Student: The target is a bacterial DUF1905 domain-containing protein, with this sequence: VLKMPQVVCSVGEIFPGMHCLWVPDETVNSFGKQKRVIATAAKLQWHCAFNKSKTHGYYIYLNKEKFKELNLKNGSKIKIDFKADTTDLQ

The starting design is an antibody Fv: VH: EVQLQQSGAELVRPGALVKLSCKASGFTITSFGMHWVKQRPEQGLEWIGWIHLKKGKIIYDPRFRGKASITADTSSNTAYLQLSSLTSEDAAVYYCATGSEHDRTIGAYWGQGTTLTVSA VL: DIQMTQSPSSLFASLGGKVTITCKASQDIDEDLAWFQHKPGKGPRLLIHYTDNLMPGIPSRFSGSGSGRDYSFSISNLEPEDIATYYCLQDYDGVTFGGGTKLEIK

A model of the two together, with the target as the first chain:
Amino acid sequence: VLKMPQVVCSVGEIFPGMHCLWVPDETVNSFGKQKRVIATAAKLQWHCAFNKSKTHGYYIYLNKEKFKELNLKNGSKIKIDFKADTTDLQ
Amino acid sequence: EVQLQQSGAELVRPGALVKLSCKASGFTITSFGMHWVKQRPEQGLEWIGWIHLKKGKIIYDPRFRGKASITADTSSNTAYLQLSSLTSEDAAVYYCATGSEHDRTIGAYWGQGTTLTVSA
Amino acid sequence: DIQMTQSPSSLFASLGGKVTITCKASQDIDEDLAWFQHKPGKGPRLLIHYTDNLMPGIPSRFSGSGSGRDYSFSISNLEPEDIATYYCLQDYDGVTFGGGTKLEIK
């Protein structure tokens, strides 16, 4: 297990003033029912969860601090590593 | 700062028509849409419908077809709920709520509500 | 039409304490369940989306859980600002709301 491929996510704004990263369906499906994950981008690593959009697939929230630190804007693309956050699975 | 400001209380007679407004600031209603919700103490909350101008969609709960008409004005960034043929069943508090960019997920911000009283 | 049964309808609790509110759906809603806070004179405020995802800016003392038909919402370390009515909402198929829970703090 050398590595999992990085996933290209698009930056969006799911609700007014609330930024997100759109995650490809195939990536989310590879986690099965595992909803909580650890995301890694450049120098940042954080806990998050996949959220479901009825018509646009899956996303994770990106808070204002991370949005600013990663120097993102709506429509940007960014590579993310995801792995399961199994510490909270029971 | 995202805000929804609703119009003031209305007192109307049975059979009349009323138009309620919801002005958005801090975002454009064109891109995120708007929901309308009815609240009565004994009936709880009921979803009326949703408009999303960028998607070109207006969807009503079947119970409100023929009763409600949802419109929006992009120049004033305001959504409207028109209610026709008013009866005592229409007396309620009406809320607007933001939508999401891509679908009809009911959103994070709600207006303060508008009280509608229907009196003979 | 999916019905949401929220309980209890009212609660009394102490500052610093913890409360739990439940919602039961009439069918499986695939975790498509939100929790809202409503204070007098203000519009409702979304706290939690998709069962357990805190909205940006919401303190971690708010939490949600559940699956299938059964969902729970908890507030720990209760503060005076938490006095409000809380609602659940499903939007898996149509949109329906729970009956609400009025929280009082002594």

How does it sit on the target?

Tutor: All structures and binding effects here are computed, not measured. Binder residues are marked HC or LC for heavy or light chain and numbered sequentially along each; unmarked residues are the target's.

HC V2, HC F27, HC F32 and HC T98 surround the target's P16. CDR-H3 runs along I14 and F15 and reaches W22 and the loop from S53 to H56. LC H49, LC M55 and LC P56 cover a patch formed by F15, M18, Y59 and Y61, while light-chain acids form salt bridges with K35, K52 and K54.

Student: What does HC G99V + LC M55K do?

Tutor: Predicted affinity falls relative to the start. LC M55 rests against F15, M18 and Y61, a greasy site that may suit lysine poorly, while HC G99 in CDR-H3 only grazes F15 and P16. The new design has no reliable pose, so the cause is uncertain.

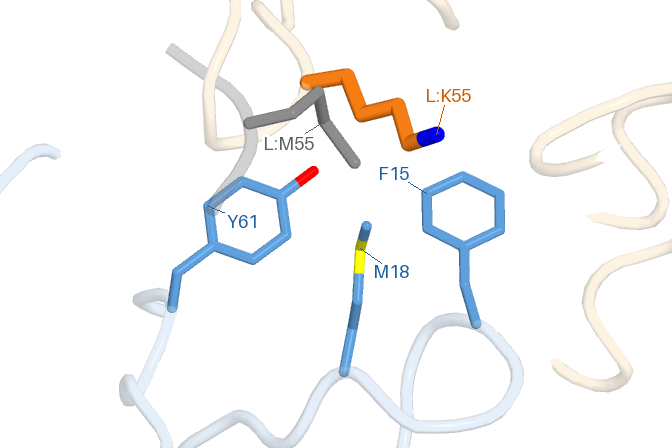
LC M55K is shown with the old side chain in gray, the new one in orange, and target F15, M18 and Y61 in blue. The close-ups each come from a single predicted structure, whose polar contacts are dashed; only those that persist from model to model count as bonds in the text.

Student: And HC F32E + LC P56S?

Tutor: Computed binding goes down. HC F32 in CDR-H1 lies against E13, F15 and P16, and LC P56 in CDR-L2 against M18 and Y61. Polar replacements plausibly weaken that packing, though there is no trustworthy new structure to check.

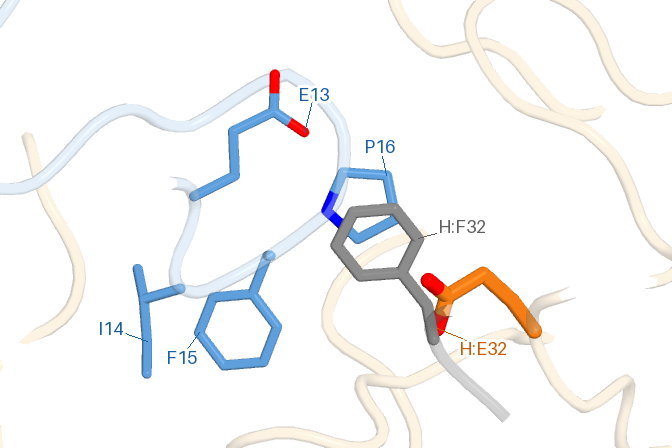
HC F32E is shown beside target E13, I14, F15 and P16.

Student: What about HC F32P + LC Y50D?

Tutor: The predicted effect is negative. HC P32 touches only P16. In CDR-L2, LC Y50 spans K35, F50, N51 and K52, whereas aspartate merely brushes K52 and K54, so a complementary charge may not replace a broad ring. The backbone hydrogen bond between HC E101 and I14 also disappears.

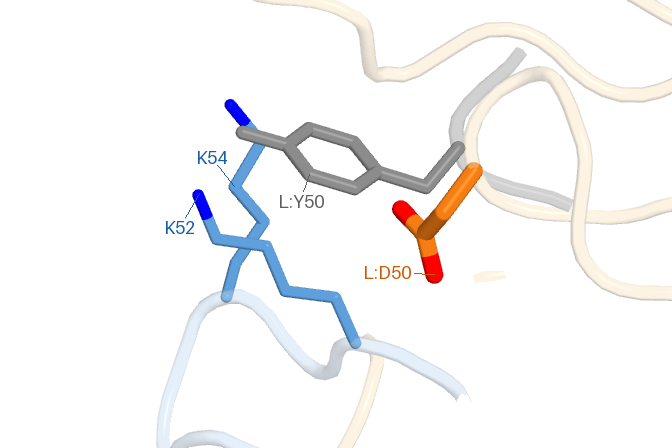
LC Y50D appears near target K52 and K54, with the old binder overlaid on the new pose.

Student: How does HC F32Y + HC I106A fare?

Tutor: Predicted affinity is about the same, so the start remains the current lead. Tyrosine keeps a ring against F15 and P16 and hydrogen bonds to E13. HC I106 in CDR-H3 hardly reaches F15, so alanine gives up little direct contact.

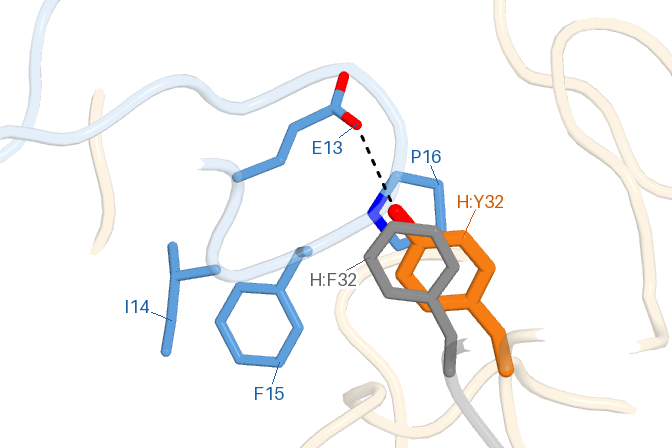
HC F32Y is drawn with target E13, I14, F15 and P16.

Student: What happens with HC S100H + LC D32K?

Tutor: It is less likely to bind, by the model. The small HC S100 fits against I14 and F15, where histidine could be crowded. LC D32 in CDR-L1 lies near K54, which could repel a lysine. Without a dependable pose, both explanations are tentative.

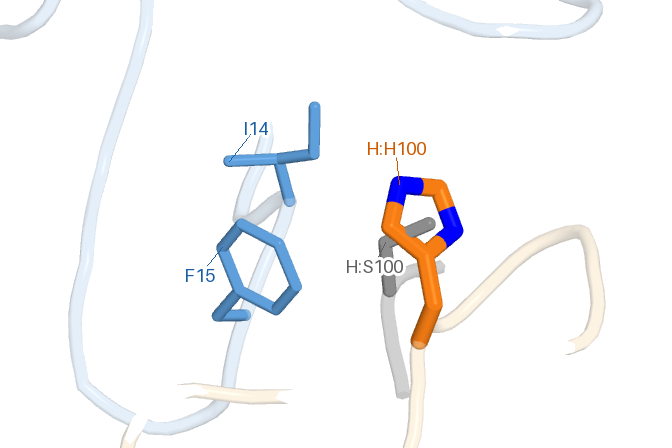
HC S100H is shown next to target I14 and F15.

Student: And HC I106M + LC M55L?

Tutor: Computed binding holds roughly steady, and neither substitution is kept. HC M106 skims F15 just as isoleucine does. LC L55 retains M18 but loses F15 and Y61, which suggests some tolerance for another hydrophobic side chain there.

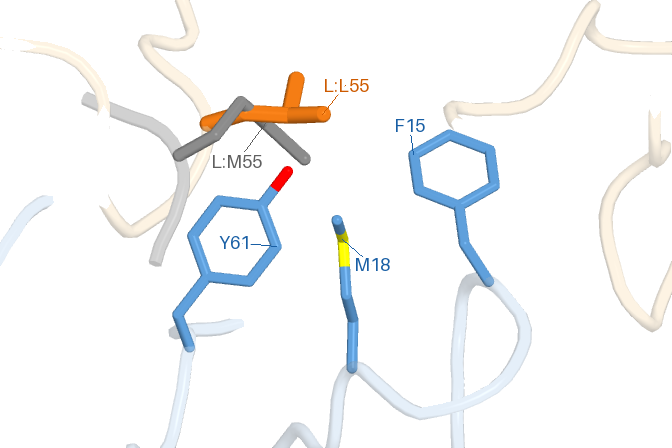
LC M55L is drawn with target F15, M18 and Y61.

Student: What comes of HC G99R + LC L54Y?

Tutor: The predicted effect is about neutral, leaving the current lead in place. LC L54 in CDR-L2 scarcely meets Y61, while tyrosine lies against R36 and bonds to N51 through its backbone. HC R99 finds no lasting partner, and HC F32 loses contact with E13 and F15. The gains and losses may cancel.

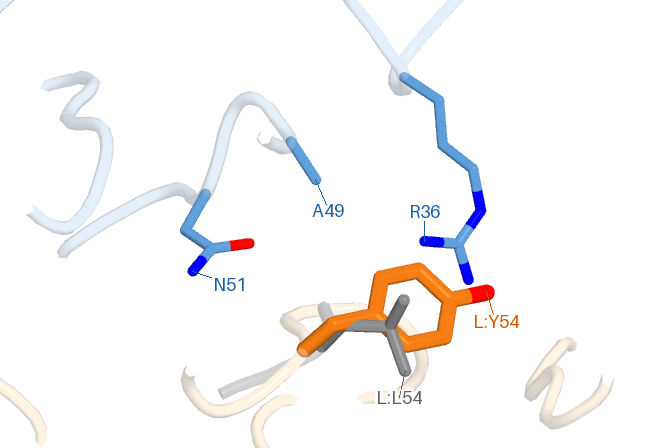
LC L54Y appears with target R36, A49 and N51, with the old binder overlaid on the new pose.

Student: How about HC G99K + HC D103N?

Tutor: Predicted affinity is lower. HC D103 in CDR-H3 hydrogen bonds to S53 and the backbone of K54. Removing its charge beside that lysine could hurt, as could adding bulk at HC G99, but the modelled pose is too uncertain to say.

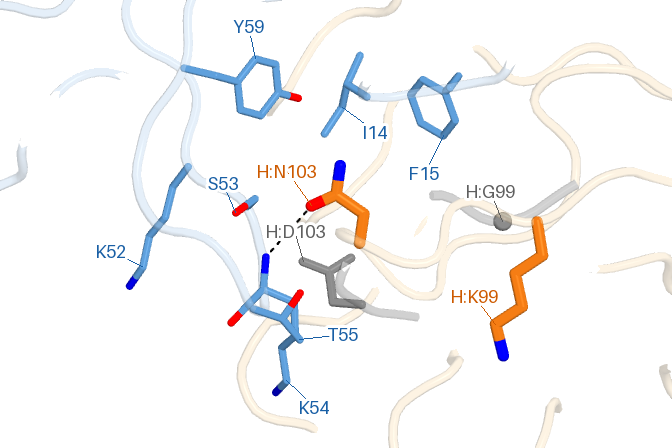
HC G99K + HC D103N is shown among target I14, F15, K52, S53, K54, T55 and Y59.

Student: And HC D103S + LC H49Y?

Tutor: Computed binding goes down. Serine loses the aspartate's hold on S53, K54 and T55, and neighbouring HC H102 loses its contacts with W22 and T55. In the framework, LC Y49 keeps histidine's contact with F15 and its bond to Y59, but not the bond to Y61. A loosened CDR-H3 is one plausible cause.

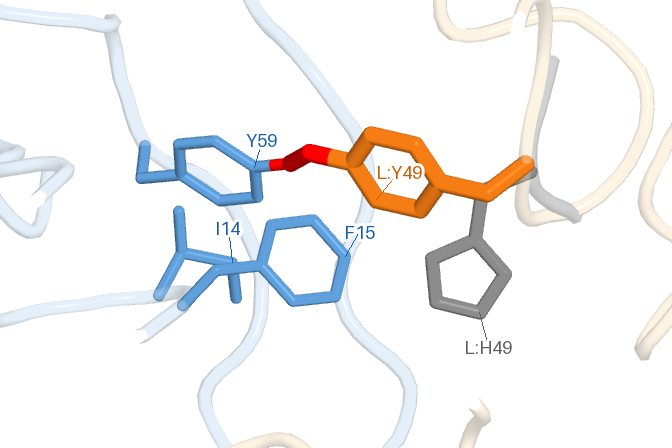
LC H49Y appears with target I14, F15 and Y59, with the old binder overlaid on the new pose.

Student: What does HC S31N + HC E101R do?

Tutor: Predicted affinity rises, and this becomes the current lead, with both substitutions carried forward. HC E101 in CDR-H3 offers only a backbone hydrogen bond to I14. Arginine keeps it, forms a salt bridge with E13 and bonds to that residue's backbone. Replacing an acid with a base beside a target acid is the likely benefit, since neither HC S31 nor HC N31 makes steady contact, although the substitutions are not tested apart.

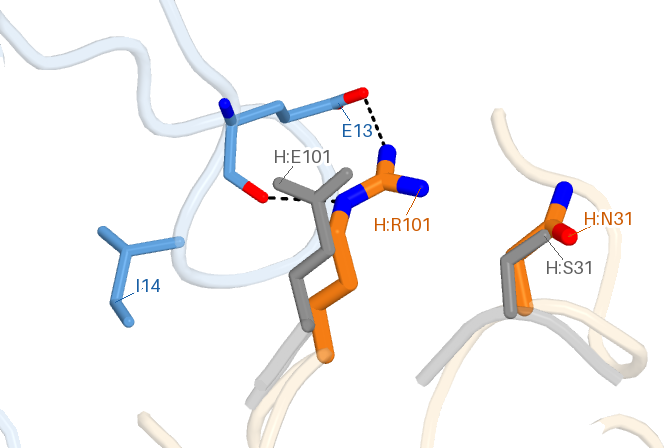
HC S31N + HC E101R is drawn with target E13 and I14.

Student: What about HC F27L + LC L54F?

Tutor: Against the current lead, the predicted effect is negative. HC L27 in CDR-H1 still touches P16, and LC F54 gains contacts with R36 and N51. However, hydrogen bonds disappear from HC R101 to the E13 backbone, from LC N53 to N51, and from LC D91 to K54, perhaps outweighing the gains.

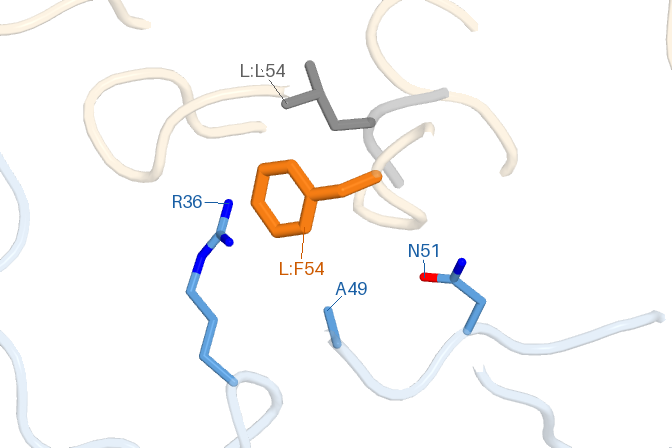
LC L54F is shown beside target R36, A49 and N51.

Student: And HC R101L + HC D103Q?

Tutor: Predicted affinity falls sharply. Leucine only grazes E13 and I14, losing arginine's salt bridge and hydrogen bonds. HC Q103 still leans on K54 but lacks aspartate's complementary charge. Both substitutions probably worsen the electrostatic match.

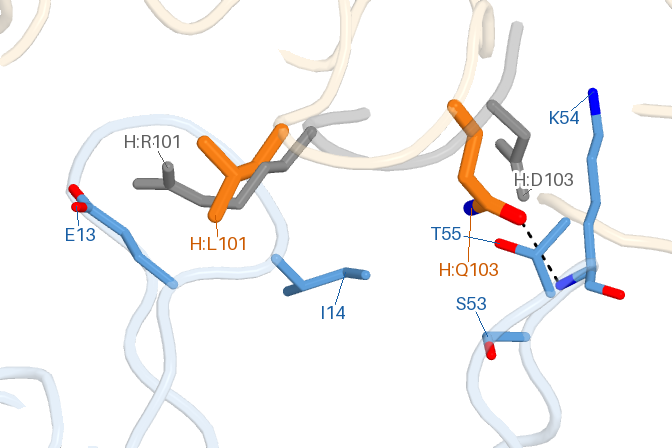
HC R101L + HC D103Q is drawn with target E13, I14, S53, K54 and T55.

Student: How does HC F27G + HC F32I fare?

Tutor: It is far less likely to bind, by the model. Glycine removes the ring of HC F27 from P16, and HC I32 reaches P16 but no longer E13 or F15. HC T98 also leaves P16. Aromatic rings pack well against proline, so losing both may dismantle its cradle.

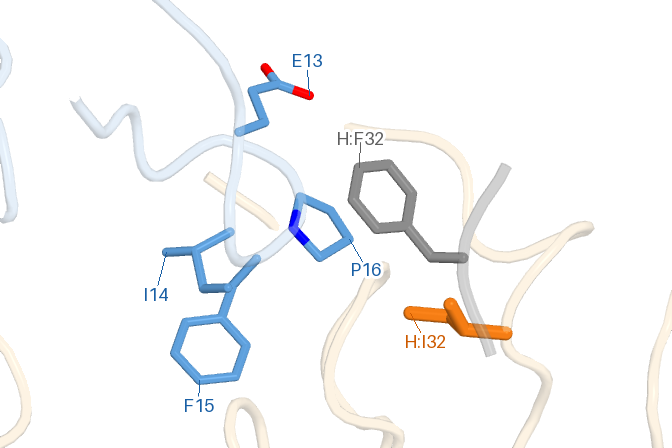
HC F32I is shown with target E13, I14, F15 and P16.

Student: What happens with HC F32V + HC A108F?

Tutor: Computed binding goes down steeply. Valine retains only the P16 contact. In CDR-H3, HC F108 adds F15 to alanine's contact with M18, but HC Y109 loses M18 and HC R101 loses its bond to the E13 backbone. The added ring apparently cannot make up for the one removed, and may itself disturb the fit.

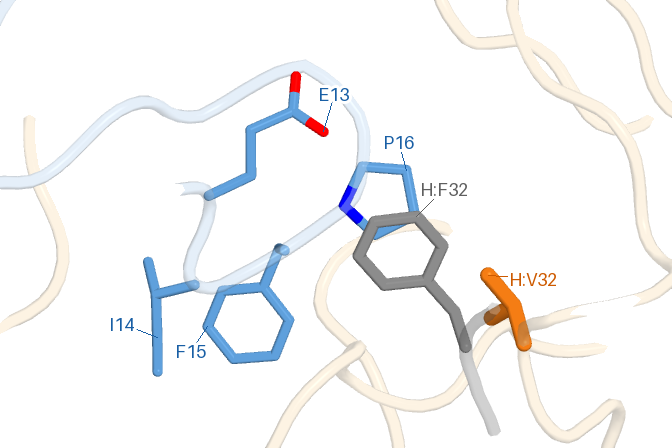
HC F32V is drawn beside target E13, I14, F15 and P16.

Student: And HC H102Y + LC H49L?

Tutor: The predicted effect is positive, and this design becomes the current lead. HC H102 rests on W22 and H56 and bonds to T55 through its backbone. Tyrosine gives up that bond but keeps the packing, reaches I14, and hydrogen bonds to W22 and the E13 backbone. HC D103 now bonds to T55. LC L49 stays against F15 while losing histidine's bonds to Y59 and Y61. Tyrosine's longer reach is an appealing explanation, but leucine may also suit its nonpolar neighbour.

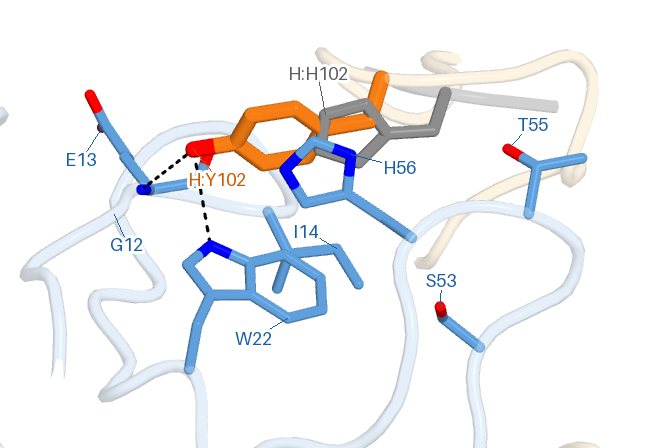
HC H102Y is shown among target G12, E13, I14, W22, S53, T55 and H56.

Student: What comes of HC Y102H + HC T105L?

Tutor: Predicted affinity is lower. Histidine recovers the T55 bond but loses the I14 contact and the bonds to E13 and W22. HC L105 in CDR-H3 touches F15 as threonine does. This supports a role for tyrosine, though the accompanying substitution prevents a clean comparison.

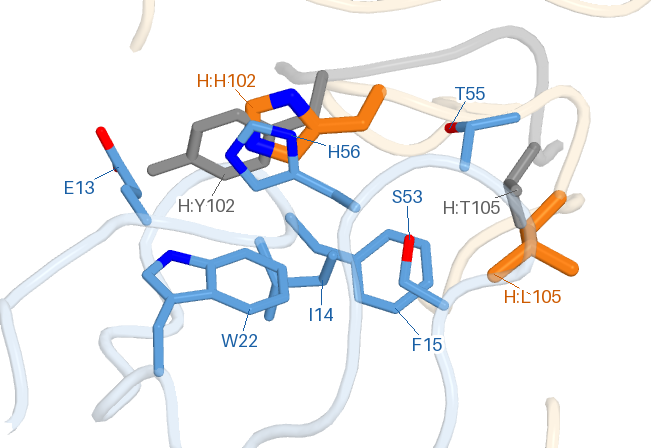
HC Y102H + HC T105L is drawn with target E13, I14, F15, W22, S53, T55 and H56.

Student: How about HC G99F + HC R101N?

Tutor: The predicted effect is strongly negative. Asparagine preserves the hydrogen bonds to the E13 and I14 backbones, but not the salt bridge. HC F99 still only skims F15 and P16, while HC F32 loses E13 and F15. Lost charge and crowding may both contribute.

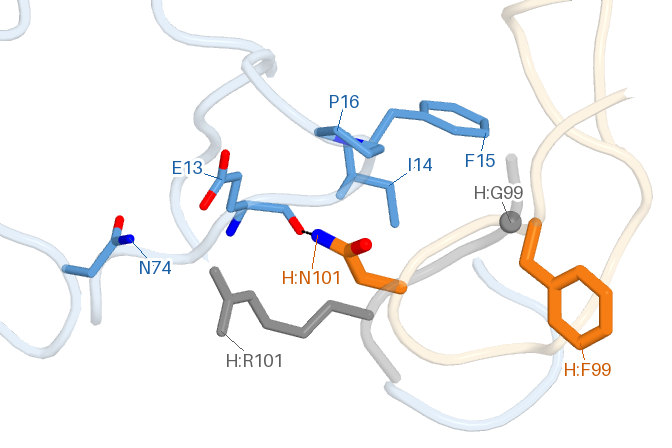
HC G99F + HC R101N is shown with target E13, I14, F15, P16 and N74.

Student: And HC S100I + HC R101H?

Tutor: Predicted affinity is much lower. Isoleucine adds I14 to serine's contact with F15, but histidine keeps only the backbone bond to I14, abandoning E13. HC Y102 also loses its bond to W22. Again, extra packing seems a poor exchange for arginine's reach and charge.

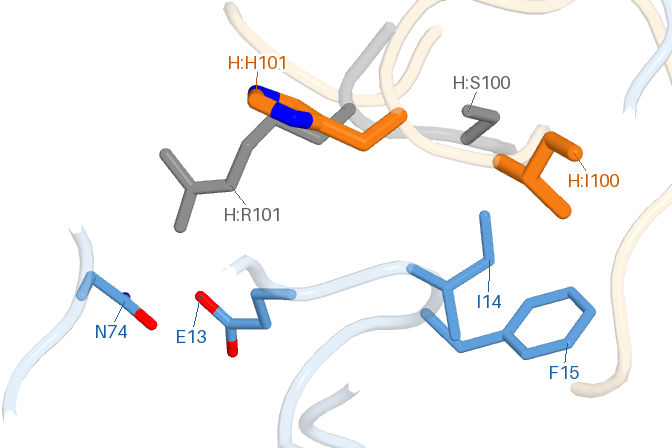
HC S100I + HC R101H is drawn beside target E13, I14, F15 and N74.

Student: Which design comes out best overall?

Tutor: The one carrying HC S31N + HC E101R + HC H102Y + LC H49L. Its predicted affinity is far higher than the start's, and its interface is modelled with confidence.

Its sequence is: VH: EVQLQQSGAELVRPGALVKLSCKASGFTITNFGMHWVKQRPEQGLEWIGWIHLKKGKIIYDPRFRGKASITADTSSNTAYLQLSSLTSEDAAVYYCATGSRYDRTIGAYWGQGTTLTVSA VL: DIQMTQSPSSLFASLGGKVTITCKASQDIDEDLAWFQHKPGKGPRLLILYTDNLMPGIPSRFSGSGSGRDYSFSISNLEPEDIATYYCLQDYDGVTFGGGTKLEIK

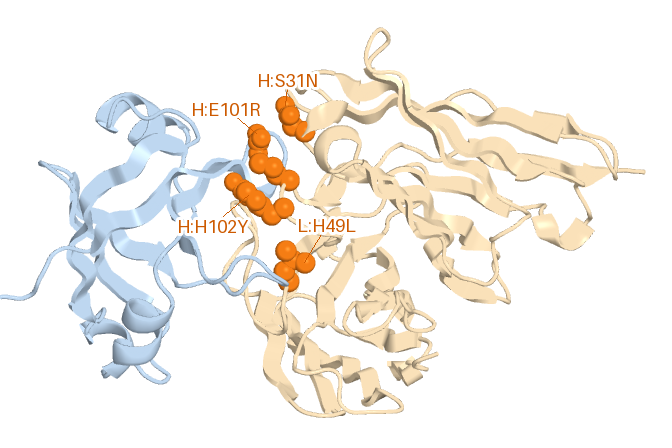
The whole final complex shows the target in pale blue, the binder in pale orange, and the side chains that differ from the start as orange spheres.

Student: So what does this target want from a binder?

Tutor: Since the substitutions come in pairs, each preference is an inference. The predictions favor a CDR-H3 that grips the strand at E13 and I14. That means a long, positive side chain like HC R101 for E13, and a hydrogen-bonding aromatic like HC Y102 among I14, W22 and H56. They also favor keeping the acidic HC D103 beside K54 and T55, and rings around P16: HC F27, together with HC F32 or its tyrosine counterpart.

On the light chain, the favored design puts hydrophobic LC L49, LC M55 and LC P56 over F15, M18 and Y61, the ring of LC Y50 against K52, and acids opposite K35 and K54.

The predictions argue against replacing HC R101 or HC D103, stripping rings from CDR-H1, or putting charges into the hydrophobic contacts. Enlarging HC G99, HC S100 or HC A108 brings no computed gain in these pairings, so preserve the contacts from E13 to P16 before adding bulk around them.